Q: Which surface of the target, a BlaI/MecI/CopY family transcriptional regulator from an unclassified Acutalibacter, does this nanobody cover?

Target: MQEYLLSKAEEKVMIFLWEQDRPLSVLEMLEAWENVGGKSWTDNYMRAIVRSLEDKGALEFHDLDHRGSRYARRFRPTFSKREYFTYLAKRSGVKVSEMVEVEAVAMAQKGDREGMQALIHELEAIIEEYRTRGEDAR

Starting nanobody: ELQLVESGGGLVQAGGSLTVSCAASGRSISRLLLGWSRQAPGKERELVAVIDHRRKTLYADTVKGRFTISRDNAKNTLYLQMNSLKPEDTAMYYCAADDRDTVELAYWGQGTQVTVSG

In silico complex, binder last:
Amino acid sequence: MQEYLLSKAEEKVMIFLWEQDRPLSVLEMLEAWENVGGKSWTDNYMRAIVRSLEDKGALEFHDLDHRGSRYARRFRPTFSKREYFTYLAKRSGVKVSEMVEVEAVAMAQKGDREGMQALIHELEAIIEEYRTRGEDAR
Amino acid sequence: ELQLVESGGGLVQAGGSLTVSCAASGRSISRLLLGWSRQAPGKERELVAVIDHRRKTLYADTVKGRFTISRDNAKNTLYLQMNSLKPEDTAMYYCAADDRDTVELAYWGQGTQVTVSG
């Protein structure tokens, strides 16, 4: 996995692209970015962010957006949102258990009982799966 | 400023092979998307192949399996090896490179003529 030292603007673009879940050219990014209430970035500013992300290996060329006589590169992320934020947590020394606790506390404070039960269920399933694997390794 | 000059076009019989080259000057191509397009008389320009700086390639369906794009960053040169040529491949072939600022194909050469007879 490549090093992912992203600026705040770069991180915003990556989160946006993960949510779009398809390759986009800069023109397509600007159009969709405006639609989600994002800051009105200039064409040149978005292009600079995309160039930096490609240089870092966070974006890769996928195909071309062909409009009349113009051929614009479309980009896709080279890693998932989960991979990125797991990497940041590990780099920062934050344990997965601590992140789960923060979420559980927030759900309790909001009275989100459905969210809490879903979280518990997911954790139980994960624990059971890996306990079973550990027993089979014998 | 980036300048692109194509060469290697000519007359070839159907079924034959030909390599066209594109020499770049004024700037290194090493971080650019490069490509070949073609235009036959009376037809729209068609993008035939592209290659990025990590050597990922894309081909038009009409040439897939017959044409190979490649790059030599040390010589600042782009190539298109054309095999199993057909009369339908007759066209002016243009080299292209992206503008790193716009991330679009923006620089074009003057072209080299490829004529496939038979």
């Amino acid at each position: 996995m490549q090093e992912y030292l992203l600026s705040k603007a770069e991180e915003k673009v990556m989160i946006f692209l993960w949510e779009q879940d398809r390759p986009l050219s800069v023109l397509e990014m600007l159009e969709a970015w405006e639609n989600v209430g994002g800051k009105s970035w200039t064409d040149n500013y978005m292009r600079a962010i995309v160039r930096s992300l490609e240089d870092k290996g966070a974006l890769e060329f996928h195909d071309l957006d062909h409009r009349g006589s113009r051929y614009a590169r479309r980009f896709r992320p080279t890693f998932s949102k989960r991979e990125y934020f797991t990497y940041l947590a590990k780099r920062s020394g934050v344990k997965v258990s601590e992140m789960v606790e923060v979420e559980a506390v927030a759900m309790a404070q909001k009275g989100d009982r459905e969210g809490m039960q879903a979280l518990i269920h997911e954790l139980e399933a994960i624990i059971e799966e890996y306990r079973t694997r550990g027993e089979d390794a014998r | 400023e980036l300048q692109l000059v194509e060469s290697g076009g000519g007359l070839v019989q159907a079924g034959g092979s030909l390599t066209v080259s594109c020499a770049a000057s004024g700037r290194s191509i090493s971080r650019l998307l490069l490509g070949w397009s073609r235009q036959a008389p009376g037809k729209e320009r068609e993008l035939v192949a592209v290659i990025d700086h990590r050597r990922k390639t894309l081909y038009a369906d009409t040439v897939k399996g017959r044409f190979t794009i490649s790059r030599d960053n040390a010589k600042n040169t782009l190539y298109l090896q054309m095999n199993s040529l057909k009369p339908e491949d007759t066209a002016m072939y243009y080299c292209a490179a992206d503008d790193r600022d716009t991330v679009e194909l923006a620089y074009w050469g003057q072209g080299t003529q490829v004529t496939v007879s038979g």

A: It covers a charged helix bearing R47, R51, E54 and D55, and strands presenting F61, L64, Y71, R73 and F75. Numbering is sequential along each chain, without an antibody scheme. All structures and binding effects here are computed rather than measured. Each design is built on the best so far, called the reference.

Q: The binder's H53, in CDR2, rests against target E54. What does H53N do?

A: Computed binding is essentially unchanged, so H53 stays. Asparagine finds no steady partner, suggesting that the histidine's contact adds little here.

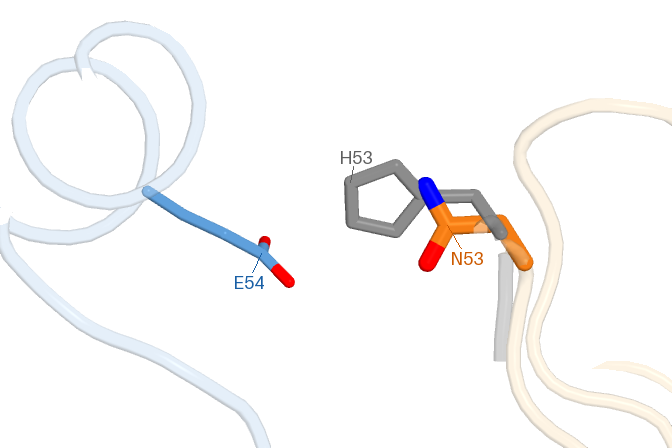
H53N beside target E54, with the old side chain gray, the new one orange and the target blue. Dashes in these pictures mark polar contacts in a single prediction; the description keeps to bonds found in a majority of the models.

Q: V50 lies against target F61 and L64, while T102 in CDR3 makes a backbone hydrogen bond to target R47. What about V50Y with T102W?

A: Computed binding goes down. Neither ring can be placed reliably, so crowding is only a guess.

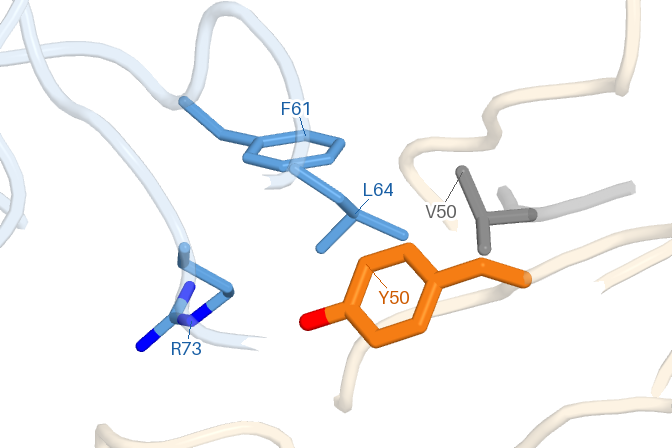
V50Y near target F61, L64 and R73.

Q: And L33Y with T102R? L33, in CDR1, touches target F61 and R73.

A: This is a poorer predicted binder. Its modelled arrangement is too uncertain to explain why.

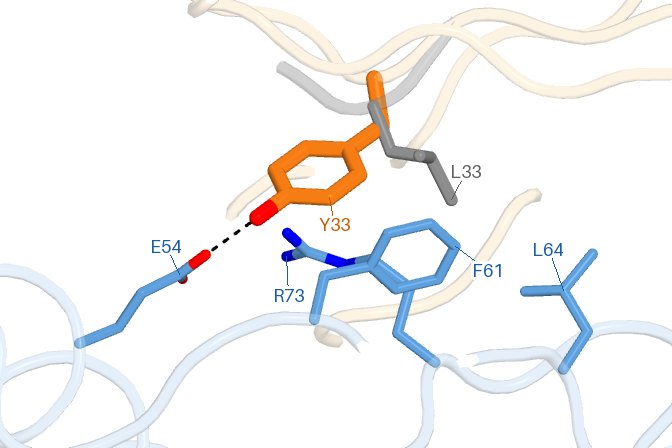
L33Y among target E54, F61, L64 and R73.

Q: R31 forms a salt bridge with target D55, and D98 with target R73. How do R31D and D98E fare?

A: The predicted effect is positive, and this becomes the reference. E98 keeps its bridge, while D31 has no steady contact and binder R100 also loses its bridge to target D55. The longer glutamate may reach the arginine more comfortably, but either mutation could be responsible.

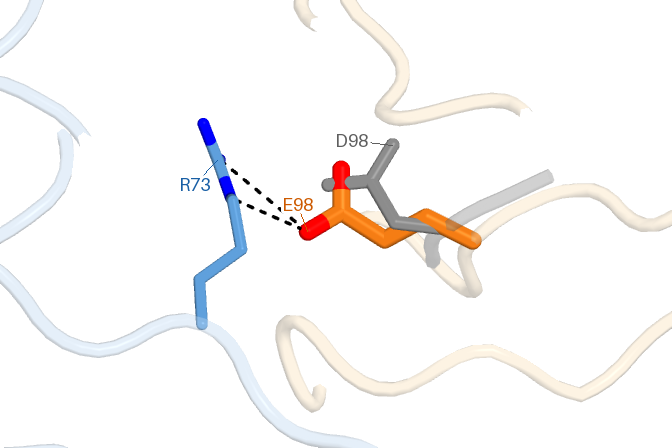
D98E beside target R73.

Q: R100 now sits near the like-charged target R51. What if R100Q accompanies V50M, at the target's F61 and L64 patch?

A: Computed binding falls sharply. Neither new residue has a dependable position, leaving the cause unclear.

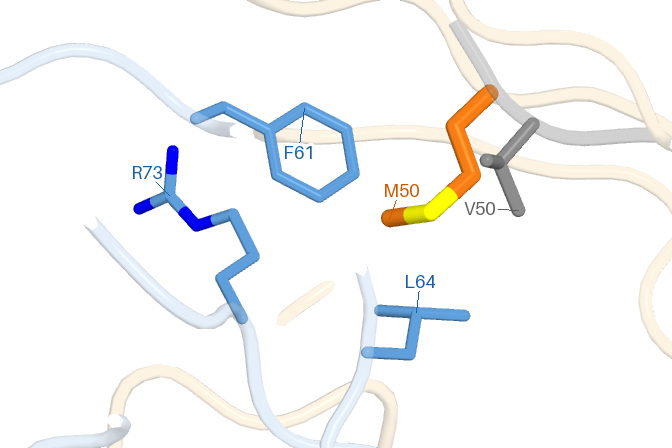
V50M near target F61, L64 and R73.

Q: Binder R54 hydrogen-bonds to the backbone of target E54. L105 lies against target Y71, their backbones bonded. What about R54H with L105M?

A: The design is expected to be a weaker binder. M105 preserves both contacts, but H54 has no stable partner, and binder V103 loses its backbone bond to target R73. Those losses may outweigh a restored bridge from R100 to target D55.

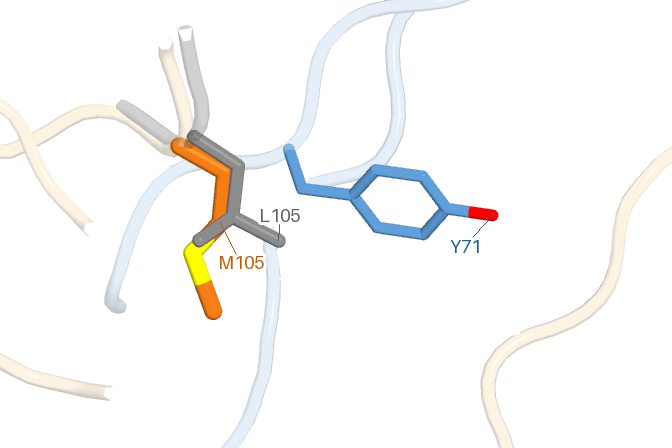
L105M beside target Y71.

Q: H53 touches target E54, and K56 both touches target F61 and bonds to its backbone. What follows from H53Y and K56I?

A: The predicted effect is negative. Both replacements keep the packing, but isoleucine's side chain cannot donate a hydrogen bond, which may be the cost.

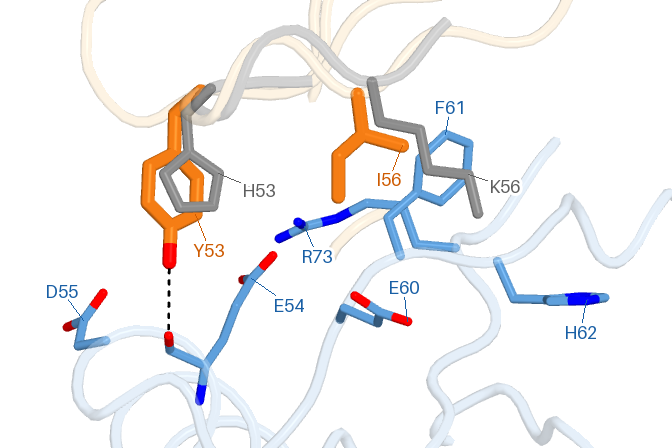
K56I and H53Y near target E54, F61 and H62.

Q: V103 holds target R73 backbone to backbone. What does V103F do?

A: Computed binding goes up, making this the reference. F103 keeps that bond and nestles against target V26, V50, R51, R73 and F75, probably filling a hollow too large for valine. In CDR2, H53 and R54 also gain polar contacts with target E54, and K56 regains a bond to the backbone of target H62.

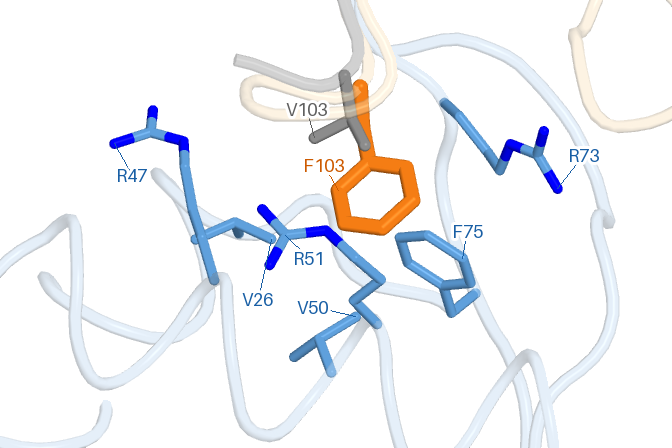
V103F among target V26, V50, R51, R73 and F75.

Q: D52 leans on target F61. How about D52S?

A: Predicted binding holds level, so D52 stays. Serine touches the same ring, which may suffice here, although K56 loses its bond to target F61 and F103 its contact with target V26.

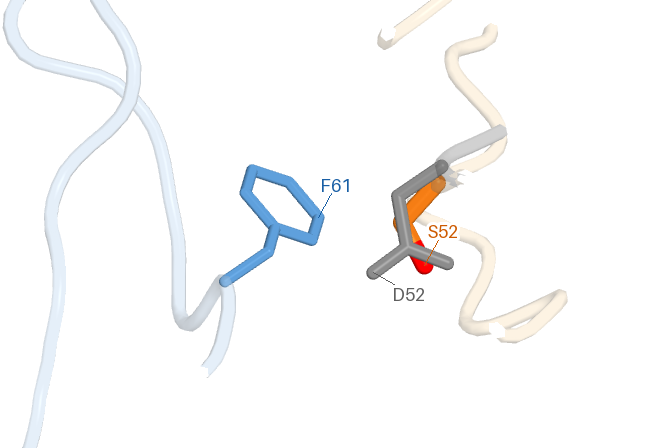
D52S beside target F61.

Q: L33 meets target F61 and R73, while K56 bonds to the backbones of target F61 and H62. What about L33F with K56Y?

A: That gives a poorer predicted binder. F33 additionally reaches target L64, but Y56 makes neither backbone bond, and H53 and R54 lose polar links to target E54. Extra packing apparently fails to replace these interactions.

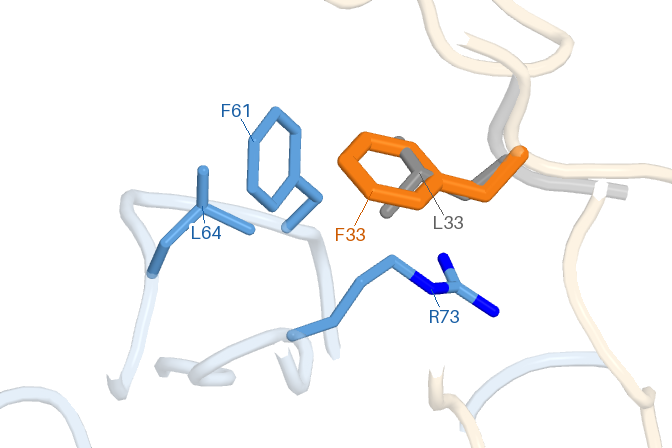
L33F near target F61, L64 and R73.

Q: H53 now hydrogen-bonds to target E54, and D101 has a backbone bond and salt bridge to target R51. What do H53N and D101N do together?

A: The design is expected to be a stronger binder and becomes the reference. N53 bonds to target E54 and R73, N101 bonds to target R51, and D52 gains a salt bridge to target R73. This network may explain the gain. H53N alone was neutral earlier, so D101N or the changed surroundings probably matter.

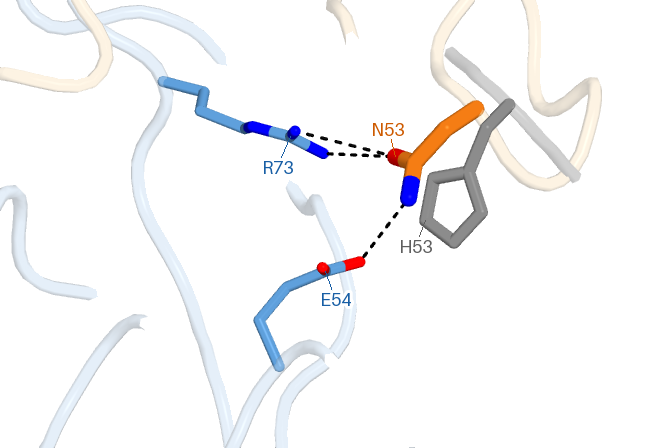
H53N with target E54 and R73.

Q: L58 contacts target F61 and D63, while E104 bridges to target R70 and touches target A72. What about L58F with E104K?

A: Computed binding drops. F58 shifts to target L64, and K104 puts a positive charge beside target R70. Repulsion is a plausible cause, though the two mutations are not separated.

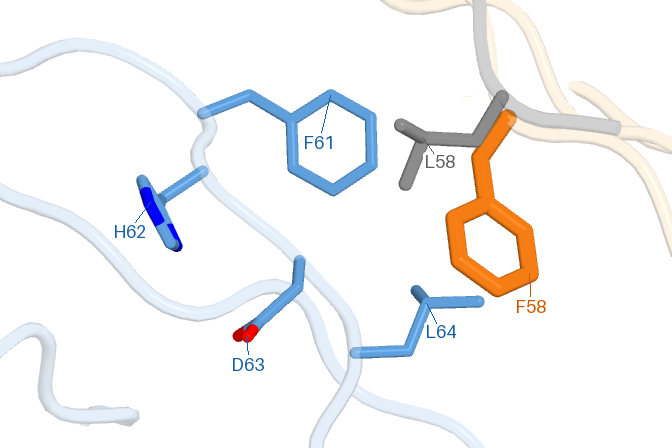
L58F along target F61, H62, D63 and L64.

Q: R100 now bridges to target E54 and D55, and F103 occupies the hollow by target F75. What happens with R100D and F103D?

A: The predicted effect is strongly negative. D100 only grazes target R47 and R51, while D103 pairs with target R47 and gives up the ring's contacts. One new bridge probably cannot repay the lost bridges and the emptied hollow.

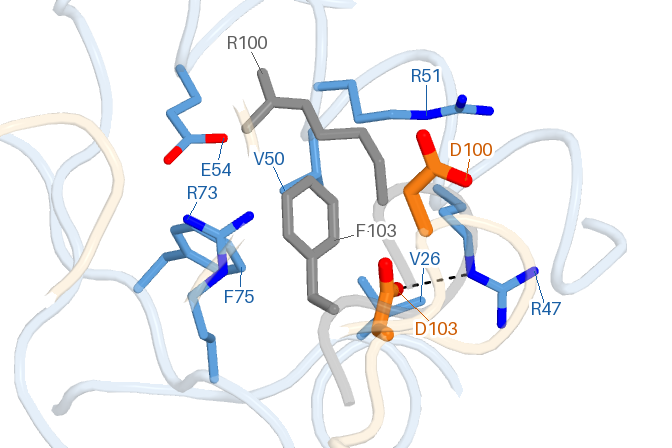
F103D and R100D near target R47, R51, E54 and F75.

Q: N53 bonds to target E54 and R73, and E104 pairs with target R70. How do N53W and E104F compare?

A: They make a much poorer predicted binder. W53 holds only target E54, and F104 lies along target R70, Y71 and A72 without a salt bridge. Binder D52 and R54 lose their bridges too, suggesting a wider disruption of the polar network.

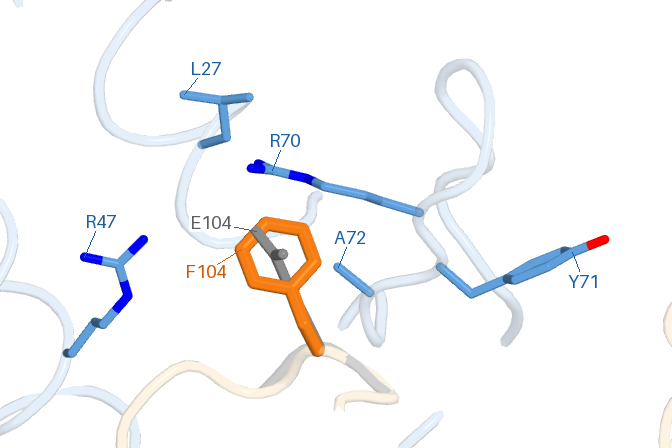
E104F near target R70, Y71 and A72.

Q: E98 forms a salt bridge with target R73. What does E98Q alone do?

A: Computed binding goes down. Q98 still touches and hydrogen-bonds to that arginine, but N53 and R100 lose links to target E54. Since glutamine is similar in size, the missing charge is the likely cause.

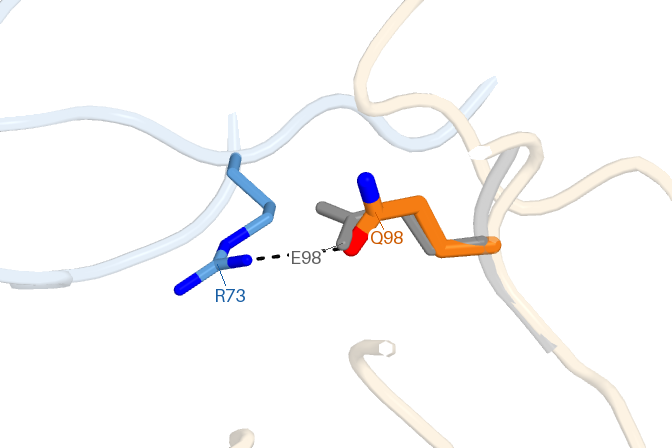
E98Q beside target R73.

Q: D52 touches target F61 and also bridges to target R73. What about D52Y?

A: A weaker binder is expected. Tyrosine touches both and hydrogen-bonds to target E54 and R73, but it is uncharged. It may also displace its neighbours, as binder L33, V50 and N53 lose contacts.

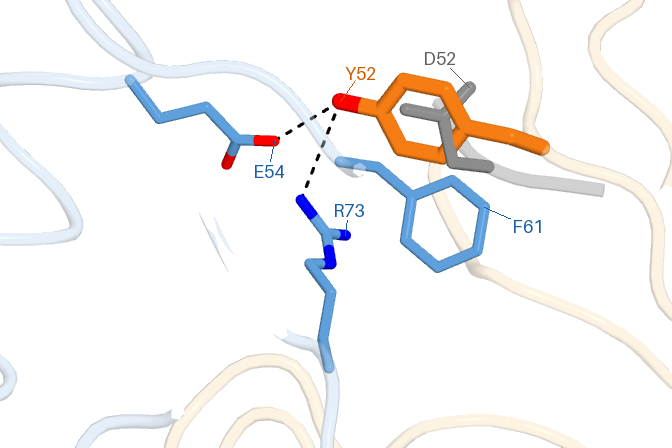
D52Y among target E54, F61 and R73.

Q: And D52N, starting from those same contacts?

A: The predicted effect is negative again. Asparagine keeps the contact with target F61 and loses only the salt bridge, which points to charge. The harmless D52S fits this reading, because its reference lacks that bridge.

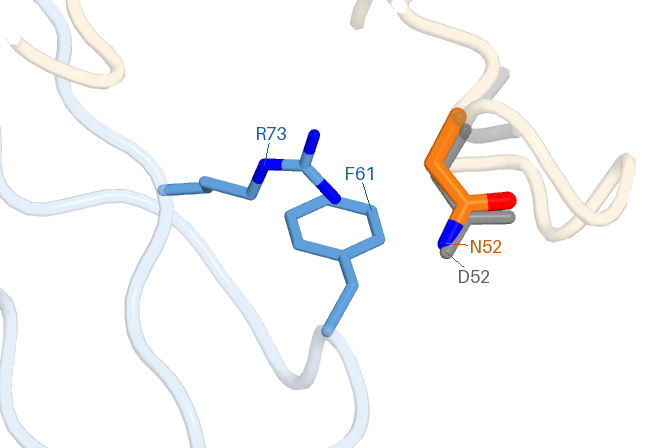
D52N with target F61 and R73.

Q: L33 sits against target F61 and R73, and F103 fills the hollow. What comes of L33Y with F103N?

A: Computed binding falls steeply. Y33 keeps leucine's partners, but N103 retains only the backbone bond to target R73, and binder D52 loses its contacts. Vacating the hollow probably contributes, though tyrosine may share the blame.

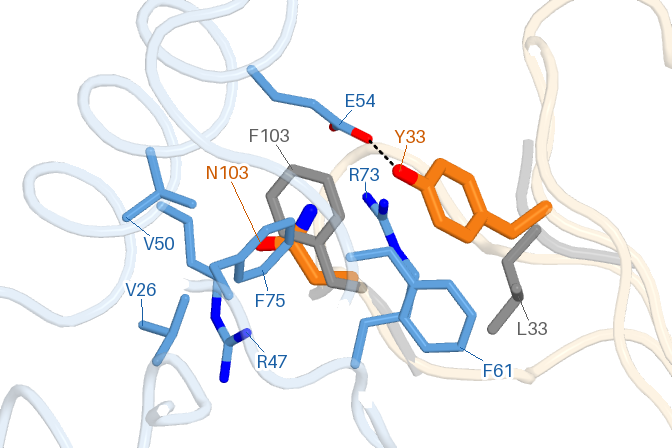
F103N and L33Y near target V26, V50, F61, R73 and F75.

Q: Which design is best overall?

A: The one carrying R31D, H53N, D98E, D101N and V103F. It is a far better predicted binder than the start, with a confidently modelled interface.

Its sequence: ELQLVESGGGLVQAGGSLTVSCAASGRSISDLLLGWSRQAPGKERELVAVIDNRRKTLYADTVKGRFTISRDNAKNTLYLQMNSLKPEDTAMYYCAAEDRNTFELAYWGQGTQVTVSG

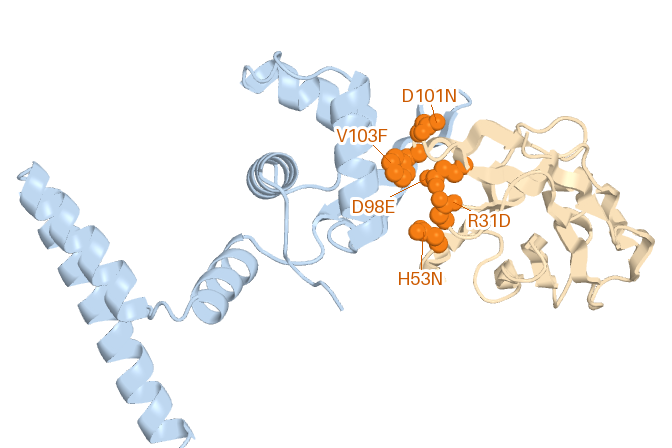
The final complex, with the target pale blue, the binder pale orange and mutated side chains as orange spheres.

Q: What does this target want from a binder?

A: The predictions favor an aromatic ring at binder position 103, in the hollow lined by target V26, V50 and F75, and negative charges at binder positions 52 and 98 around target R73. Single mutations support each of these.

Evidence from paired mutations is less direct. It favors E104 opposite target R70, arginines at binder positions 54 and 100 facing the helix's acidic residues, and asparagines at 53 and 101 for hydrogen bonding. Along the target's strands, the preferred design has K56 and L105 bonding to the backbone, with modest aliphatic side chains at 33, 50 and 58 against target F61.

The predictions argue against small polar residues at 103, against removing or reversing the final design's paired charges, and against bulkier residues around target F61, even when they add contacts.